The target was a bacterial DUF4258 domain-containing protein, possibly one domain of a longer chain. Its site spanned two helical stretches and the neighboring strands and loops, and the binder was a nanobody.

Target sequence: MKVLQQMRQAIRQQKYRISSHANDEMADDFLEAADIENIIFTGKIMRKFTHDPRGARYEVLGDTMDSRRAYAVCRLLASGTFLIITAYVEEKR

Starting nanobody: QVQLQESGGGLVQPGGSLRLSCAASGRTLSDAPMSWFRQAPGKEREFVATAAGFSSSTFYADSVQGRFTVSRDNAKNTVYLQMNSLKPEDTAVYYCAIRYVDDDNVLYDYWGQGTQVTVSS

Backbone model:
């Protein structure tokens, strides 16, 4: 199963978590859980970071519910849980 | 490939209502969000509303919150925008759009042709 497909499946099954750090960052940009879900369902993997003993980390760029461009930085855990490490709005320029 | 076609625009008096439709043809995109935008003459295109495909979540621009309702009928592959309590500042061409990346990391950015809404005495 492809990485984006796995991420999206985890969200459909509600097998995802938003870290407390991500929640703090999201508050600064007025992002809610629905925005994170939308970023994943609209977004493109822009970067993959492979040298972490917890597994690969991904940066996904997509759209918020109000059509802002935003990143979700995330990991697929071995348990099948999808973890949102941080999220923030991309500057328009 | 997906084609989007808006309909339901027209001329209406202030306080009136219109229901816009956006029919999608081609691939079924039930998981992809569909959004409404509008553009008044001489202005930048602005966000109006989004209906998520993967859930029942919706979101509205502040200027239309409480007056507009977005909904989906997946059996008809169609998204609606119910516009109530219309004001002259709602006058614009309304566009529906889908922006999504498929599971193969390929971007699709698709827009309808637009439908004119005019709110005037």
């Amino acid at each position: 199963m492809k990485v984006l497909q796995q991420m999206r499946q985890a969200i459909r099954q509600q097998k995802y978590r938003i870290s407390s750090h991500a929640n703090d960052e999201m508050a600064d940009d007025f992002l809610e859980a629905a925005d994170i879900e939308n970023i994943i369902f609209t977004g493109k993997i822009m970067r993959k970071f492979t040298h972490d003993p917890r597994g690969a980390r991904y940066e996904v760029l997509g759209d918020t519910m109000d059509s802002r461009r935003a990143y979700a930085v995330c990991r697929l855990l071995a348990s099948g849980t999808f973890l949102i490490i941080t999220a923030y709005v991309e500057e328009k320029r | 490939q997906v084609q989007l076609q808006e309909s339901g625009g027209g001329l209406v008096q202030p306080g009136g209502s219109l229901r816009l439709s956006c029919a999608a043809s081609g691939r079924t995109l039930s998981d992809a969000p569909m959004s409404w935008f509008r553009q008044a003459p001489g202005k930048e295109r602005e966000f109006v509303a989004t209906a998520a495909g993967f859930s029942s979540s919706t979101f509205y621009a502040d200027s239309v919150q409480g007056r507009f309702t977005v909904s989906r009928d997946n059996a008809k592959n169609t998204v609606y925008l119910q516009m109530n309590s219309l004001k002259p500042e709602d006058t614009a061409v309304y566009y529906c759009a889908i922006r999504y990346v498929d599971d193969d990391n390929v971007l699709y950015d698709y827009w309808g042709q637009g439908t004119q809404v005019t709110v005037s005495s």

All structures and binding outcomes here were computed, and none was measured. Residues are numbered sequentially along each chain, not by an antibody scheme.

Round 1 introduced A52M+F59Y in CDR2, where A52 had rested on target M65, and F59 on M65 and D66. The predicted verdict was an improved binder, which became the current lead. M52 additionally reached target E37 and N38, while Y59 kept the same partners. The longer methionine may have added useful packing, but neither change was isolated.

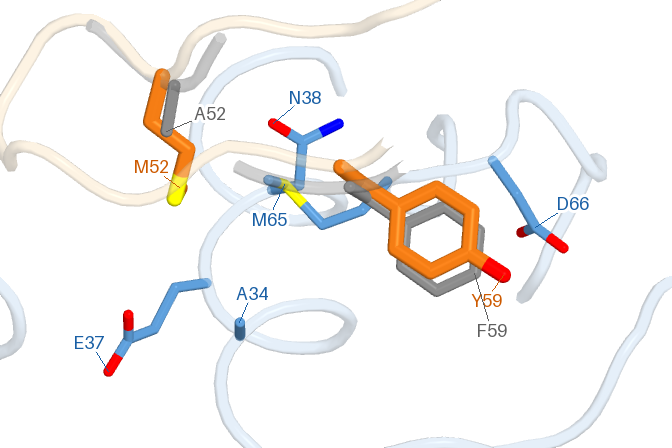
A52M+F59Y, with old side chains in gray, new ones in orange, and target residues including E37, N38, M65 and D66 in blue. Dashes in these pictures mark polar contacts in a single prediction; the text follows the consensus of the predictions, so the two can differ.

Round 2 made Y100W in CDR3, where the tyrosine had only grazed target F41. With Y100W in place, predicted binding was stronger than for the current lead, and the change was kept. Tryptophan lay against target R8 and F41, suggesting that its larger ring bridged them better in this pose.

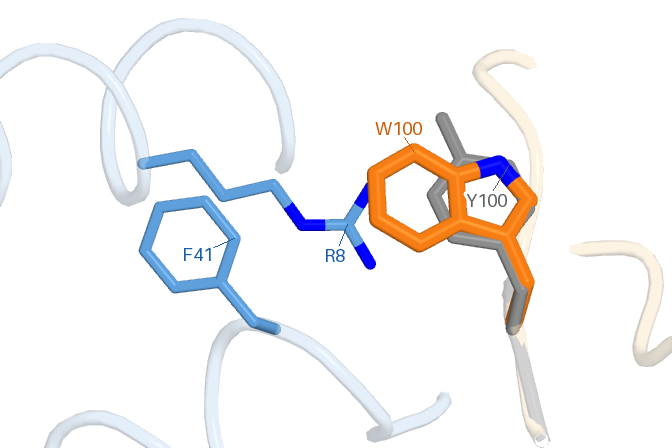
Y100W beside target R8 and F41.

Round 3 combined P33L+V101P+D104E. P33 in CDR1 had sat against target N38, F41 and T42. In CDR3, V101 had touched target L4, G43 and K44 and hydrogen-bonded through its backbone to R8, while D104 had paired with K2. Predicted binding deteriorated sharply, and the lead stood. No reliable pose emerged, although moving prolines in or out could have reshaped either loop.

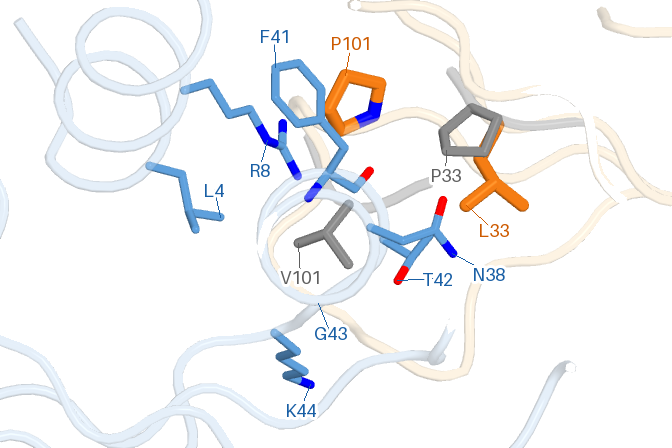
V101P and P33L overlaid on the earlier pose, near target R8, F41, T42 and K44.

Round 4 tried G53P+Y59F+D109E. Y59 had contacted target M65 and D66, whereas G53 in CDR2 and D109 in CDR3 had no steady partners. The set amounted to a large downgrade in predicted binding and was dropped. Without a dependable pose, contacts could not explain the loss.

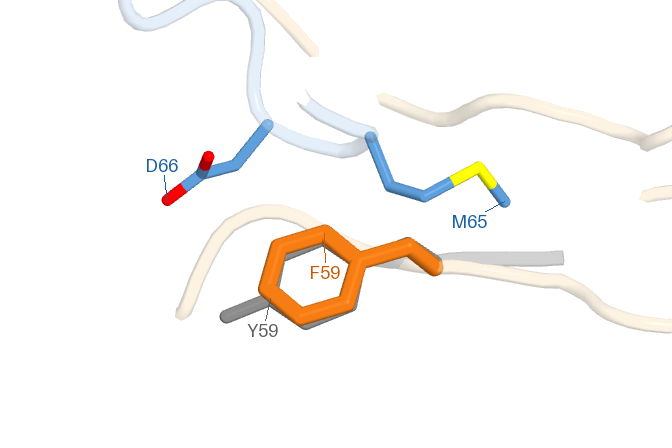
Y59F beside target M65 and D66.

Round 5 tested G53P+S56G+Y59F, all in CDR2, where of the three only Y59 had steadily touched the target. The computed verdict was a severely impaired binder, also discarded. Its pose was uncertain, and suspicion fell on the two changes shared with round 4.

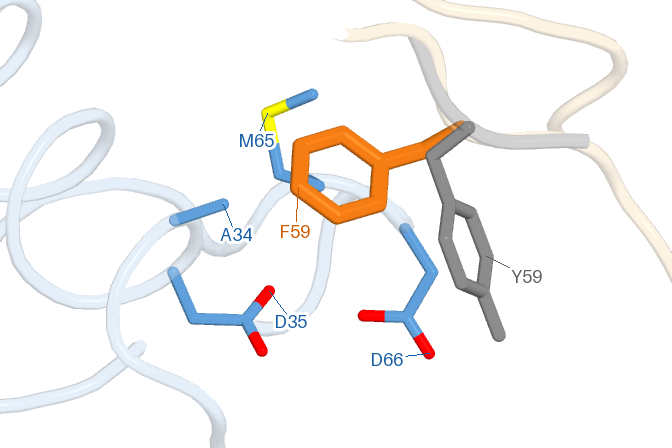
Y59F overlaid on the earlier pose, near target A34, D35, M65 and D66.

Round 6 made V101W, enlarging the valine that lay against target L4, G43 and K44. With V101W in place, modelled binding was far weaker, so valine stayed. Tryptophan kept the backbone bond to target R8 and added one to T42, but lost L4. Binder F47, R99 and W100 also lost packing, suggesting that the bulky ring shifted the wider interface.

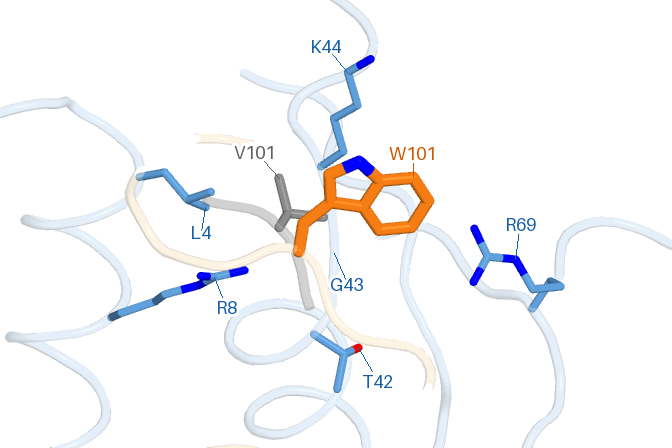
V101W among target L4, R8, T42, G43, K44 and R69.

Round 7 examined G53P alone, at a glycine with no steady target contact. Predicted binding deteriorated steeply, leaving the lead unchanged. The nanobody could not be placed reliably, perhaps because proline restricted a backbone that needed glycine's freedom in this loop sequence. This change alone could have accounted for rounds 4 and 5.

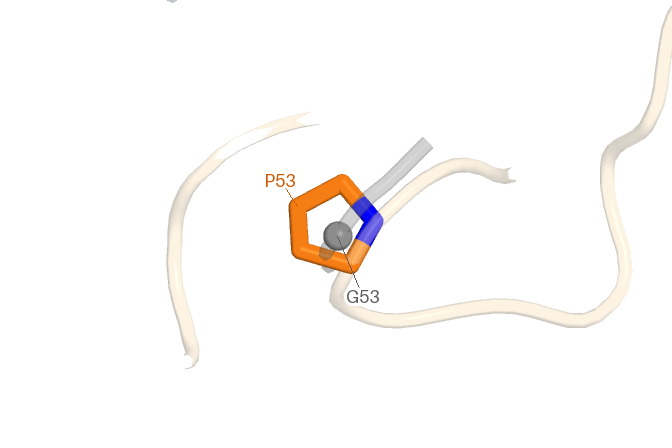
G53P, with no target residue close enough to be drawn.

Round 8 applied M52G+G53P+Y59F. M52 had contacted target E37, N38 and M65, Y59 had met M65 and D66, and G53 had lacked a partner. The combination was a predicted upgrade and became the current lead. P53 now pressed against target F41, G52 only brushed N38 and M65, and F59 kept both partners, although binder W100 lost its packing against R8.

Y59F had not rescued the proline earlier, so the glycine at 52 probably gave the loop the room or flexibility to accommodate it. The effect of a substitution evidently depended on its neighbors.

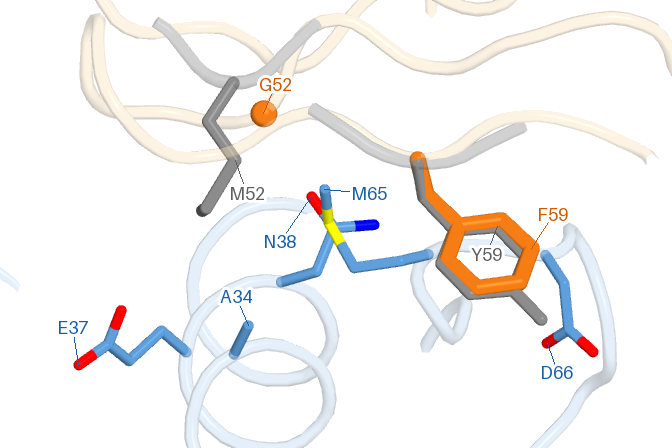
M52G and Y59F beside target E37, N38, M65 and D66.

Round 9 paired D31H+G52Y. D31 in CDR1 had formed a salt bridge with target R12 and touched F41, while G52 had skimmed N38 and M65. The predicted verdict was a greatly impaired binder, and the lead stood. No trustworthy pose was found. Losing the charge pair or crowding the loop beside P53 could each have been responsible.

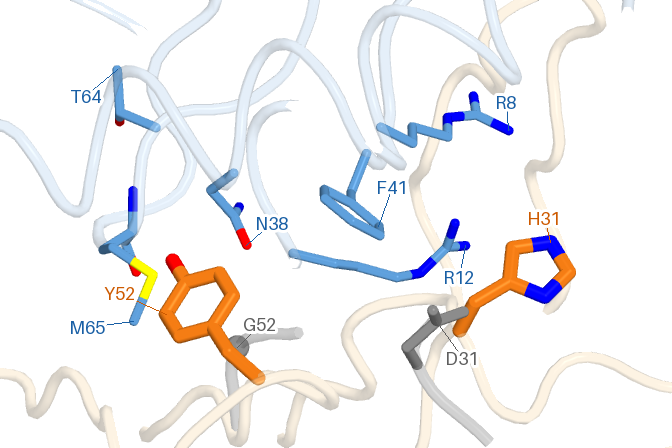
D31H+G52Y overlaid on the earlier pose, near target R12, N38, F41 and M65.

Round 10 made T58L in CDR2, where threonine had lightly brushed target M65. With T58L in place, expected binding was about the same as for the current lead, which was retained. Leucine made equally little contact, so its greater hydrophobicity probably went unused.

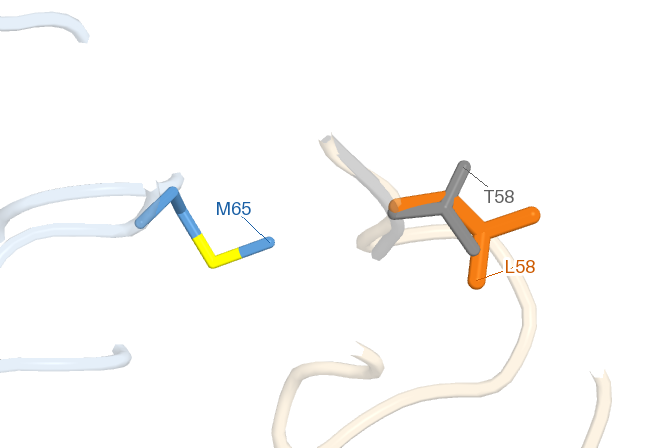
T58L beside target M65.

Round 11 combined P53G+V101T+N105G. P53 had touched target F41, and V101 had met L4, G43 and K44. N105 in CDR3 had lain against target K44 and I45, hydrogen-bonding to the I45 backbone. Computed binding deteriorated greatly, and the set was dropped. Neither glycine held a steady contact, and T101 lost target L4 while gaining a backbone bond to T42. Any of these losses could have mattered.

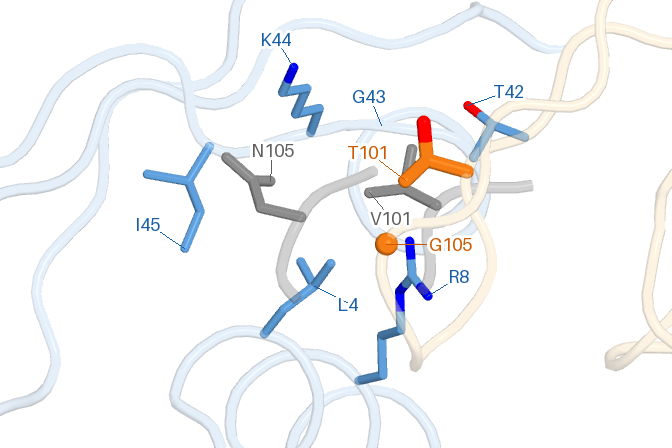
V101T and N105G near target L4, R8, T42, K44 and I45.

Round 12 tried T50I+S57R in CDR2. T50 had touched target M65 and hydrogen-bonded to its backbone, while S57 had grazed E37 and M65. The pair was a predicted downgrade and was not kept. R57 gained a salt bridge with target E37, but I50, lacking a hydroxyl, retained only packing. The new charge pair may not have repaid the lost hydrogen bond.

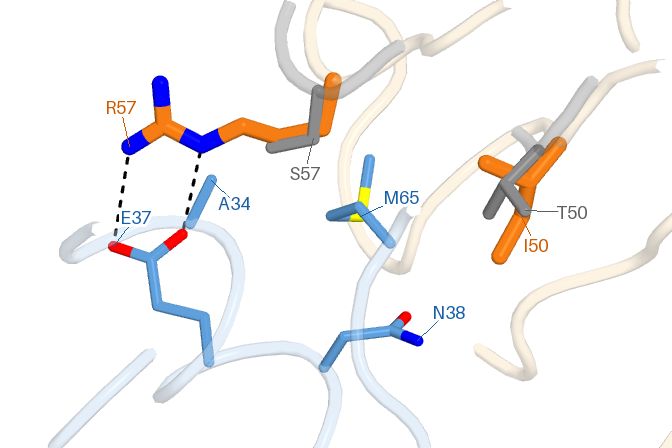
T50I+S57R near target A34, E37, N38 and M65.

Round 13 introduced D103E+N105P in CDR3. D103 had contacted target K2 and hydrogen-bonded to Q5, while N105 had engaged K44 and I45. The modelled verdict was a badly impaired binder, so the lead remained. No reliable pose resulted. Proline could not have supplied asparagine's side-chain hydrogen bond, though the longer glutamate might also have fitted poorly.

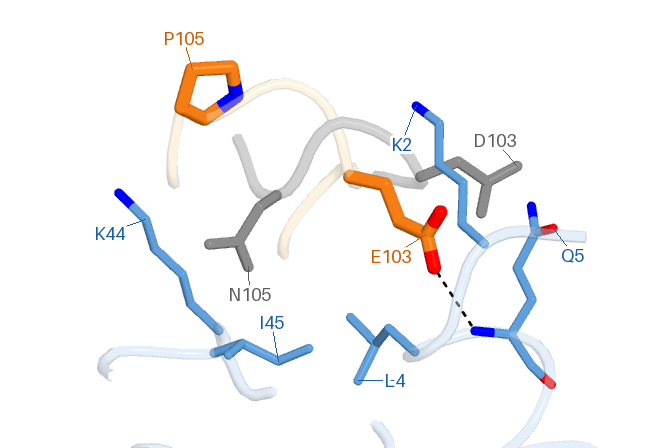
D103E+N105P near target K2, Q5, K44 and I45.

Round 14 tested W100Y+N105D. By then W100 only grazed target R8, while N105 still bonded to the I45 backbone. With both changes in place, predicted binding was far weaker, and neither was kept. Y100 settled against target R8, but D105 had no steady contact. Aspartate's inability to donate a hydrogen bond to a backbone carbonyl was a plausible cause, though it was not tested alone.

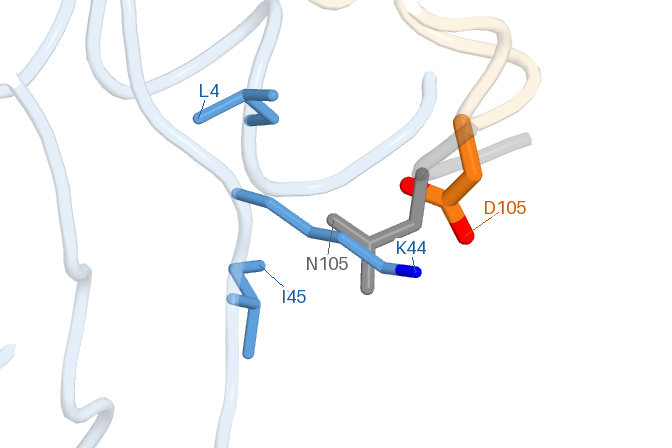
N105D near target L4, K44 and I45.

Round 15 paired P33N+R99H. P33 had rested on target N38, F41 and T42, and R99 in CDR3 had formed a salt bridge with target D63, close to the like-charged R69. Expected binding deteriorated sharply, and the lead stood. The pose was too uncertain to distinguish lost proline packing from a lost charge pair.

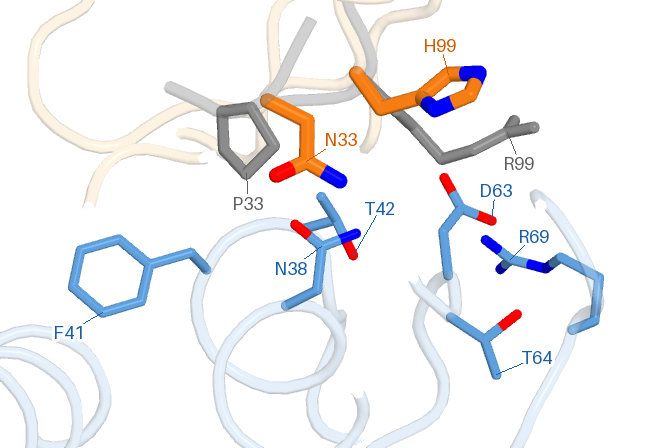
P33N+R99H overlaid on the earlier pose, near target N38, F41, T42, D63 and R69.

Round 16 made P33I alone, at the same proline facing target N38, F41 and T42. It was a large predicted downgrade and was discarded. Again no dependable pose emerged. Hydrophobicity alone seemed insufficient here, and proline's compact ring or backbone constraint probably mattered.

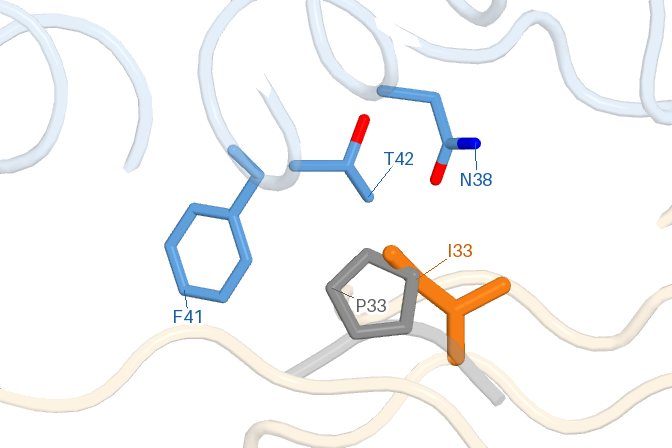
P33I beside target N38, F41 and T42.

The best design overall was the lead from round 8. It differed from the start by A52G+G53P+Y100W, position 59 having returned to phenylalanine. Its interface was modelled with confidence, and its predicted binding was far better than that of the starting nanobody.

Final nanobody: QVQLQESGGGLVQPGGSLRLSCAASGRTLSDAPMSWFRQAPGKEREFVATAGPFSSSTFYADSVQGRFTVSRDNAKNTVYLQMNSLKPEDTAVYYCAIRWVDDDNVLYDYWGQGTQVTVSS

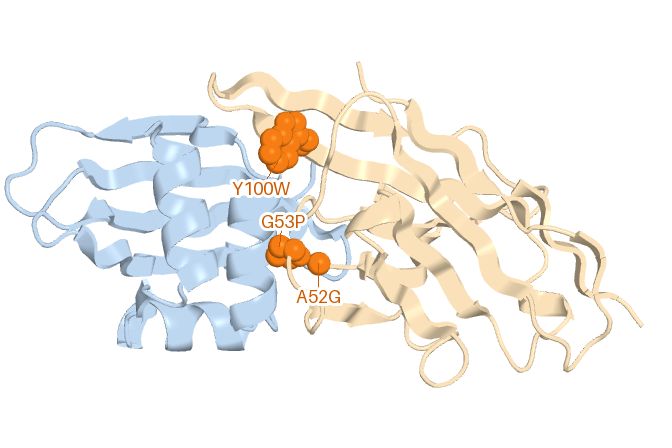
The whole final complex, with the target pale blue, the binder pale orange, and side chains that differ from the start as orange spheres.

The predictions favored a binder that covered target F41 with prolines at 33 and 53 and phenylalanine at 54, with glycine at 52 accompanying P53. Around the target's M65 to S67 stretch, the best design placed aromatic rings at framework positions 37 and 47 and at CDR2 position 59, together with a hydrogen-bonding threonine at 50. In CDR3, the predictions favored a compact hydrophobic valine at 101 and an asparagine at 105 able to bond to the target's I45 backbone. Tryptophan at 100 helped when introduced, although its contacts later faded.

Binder D31, R99 and D104 complemented the charges of target R12, D63 and K2, and binder D103 hydrogen-bonded to Q5, though none of these was varied alone. The predictions argued against replacing P33, putting a bulky ring at 101, placing P53 after a large residue, or giving up the side chains at 50 and 105 that hydrogen-bonded to the target's backbone.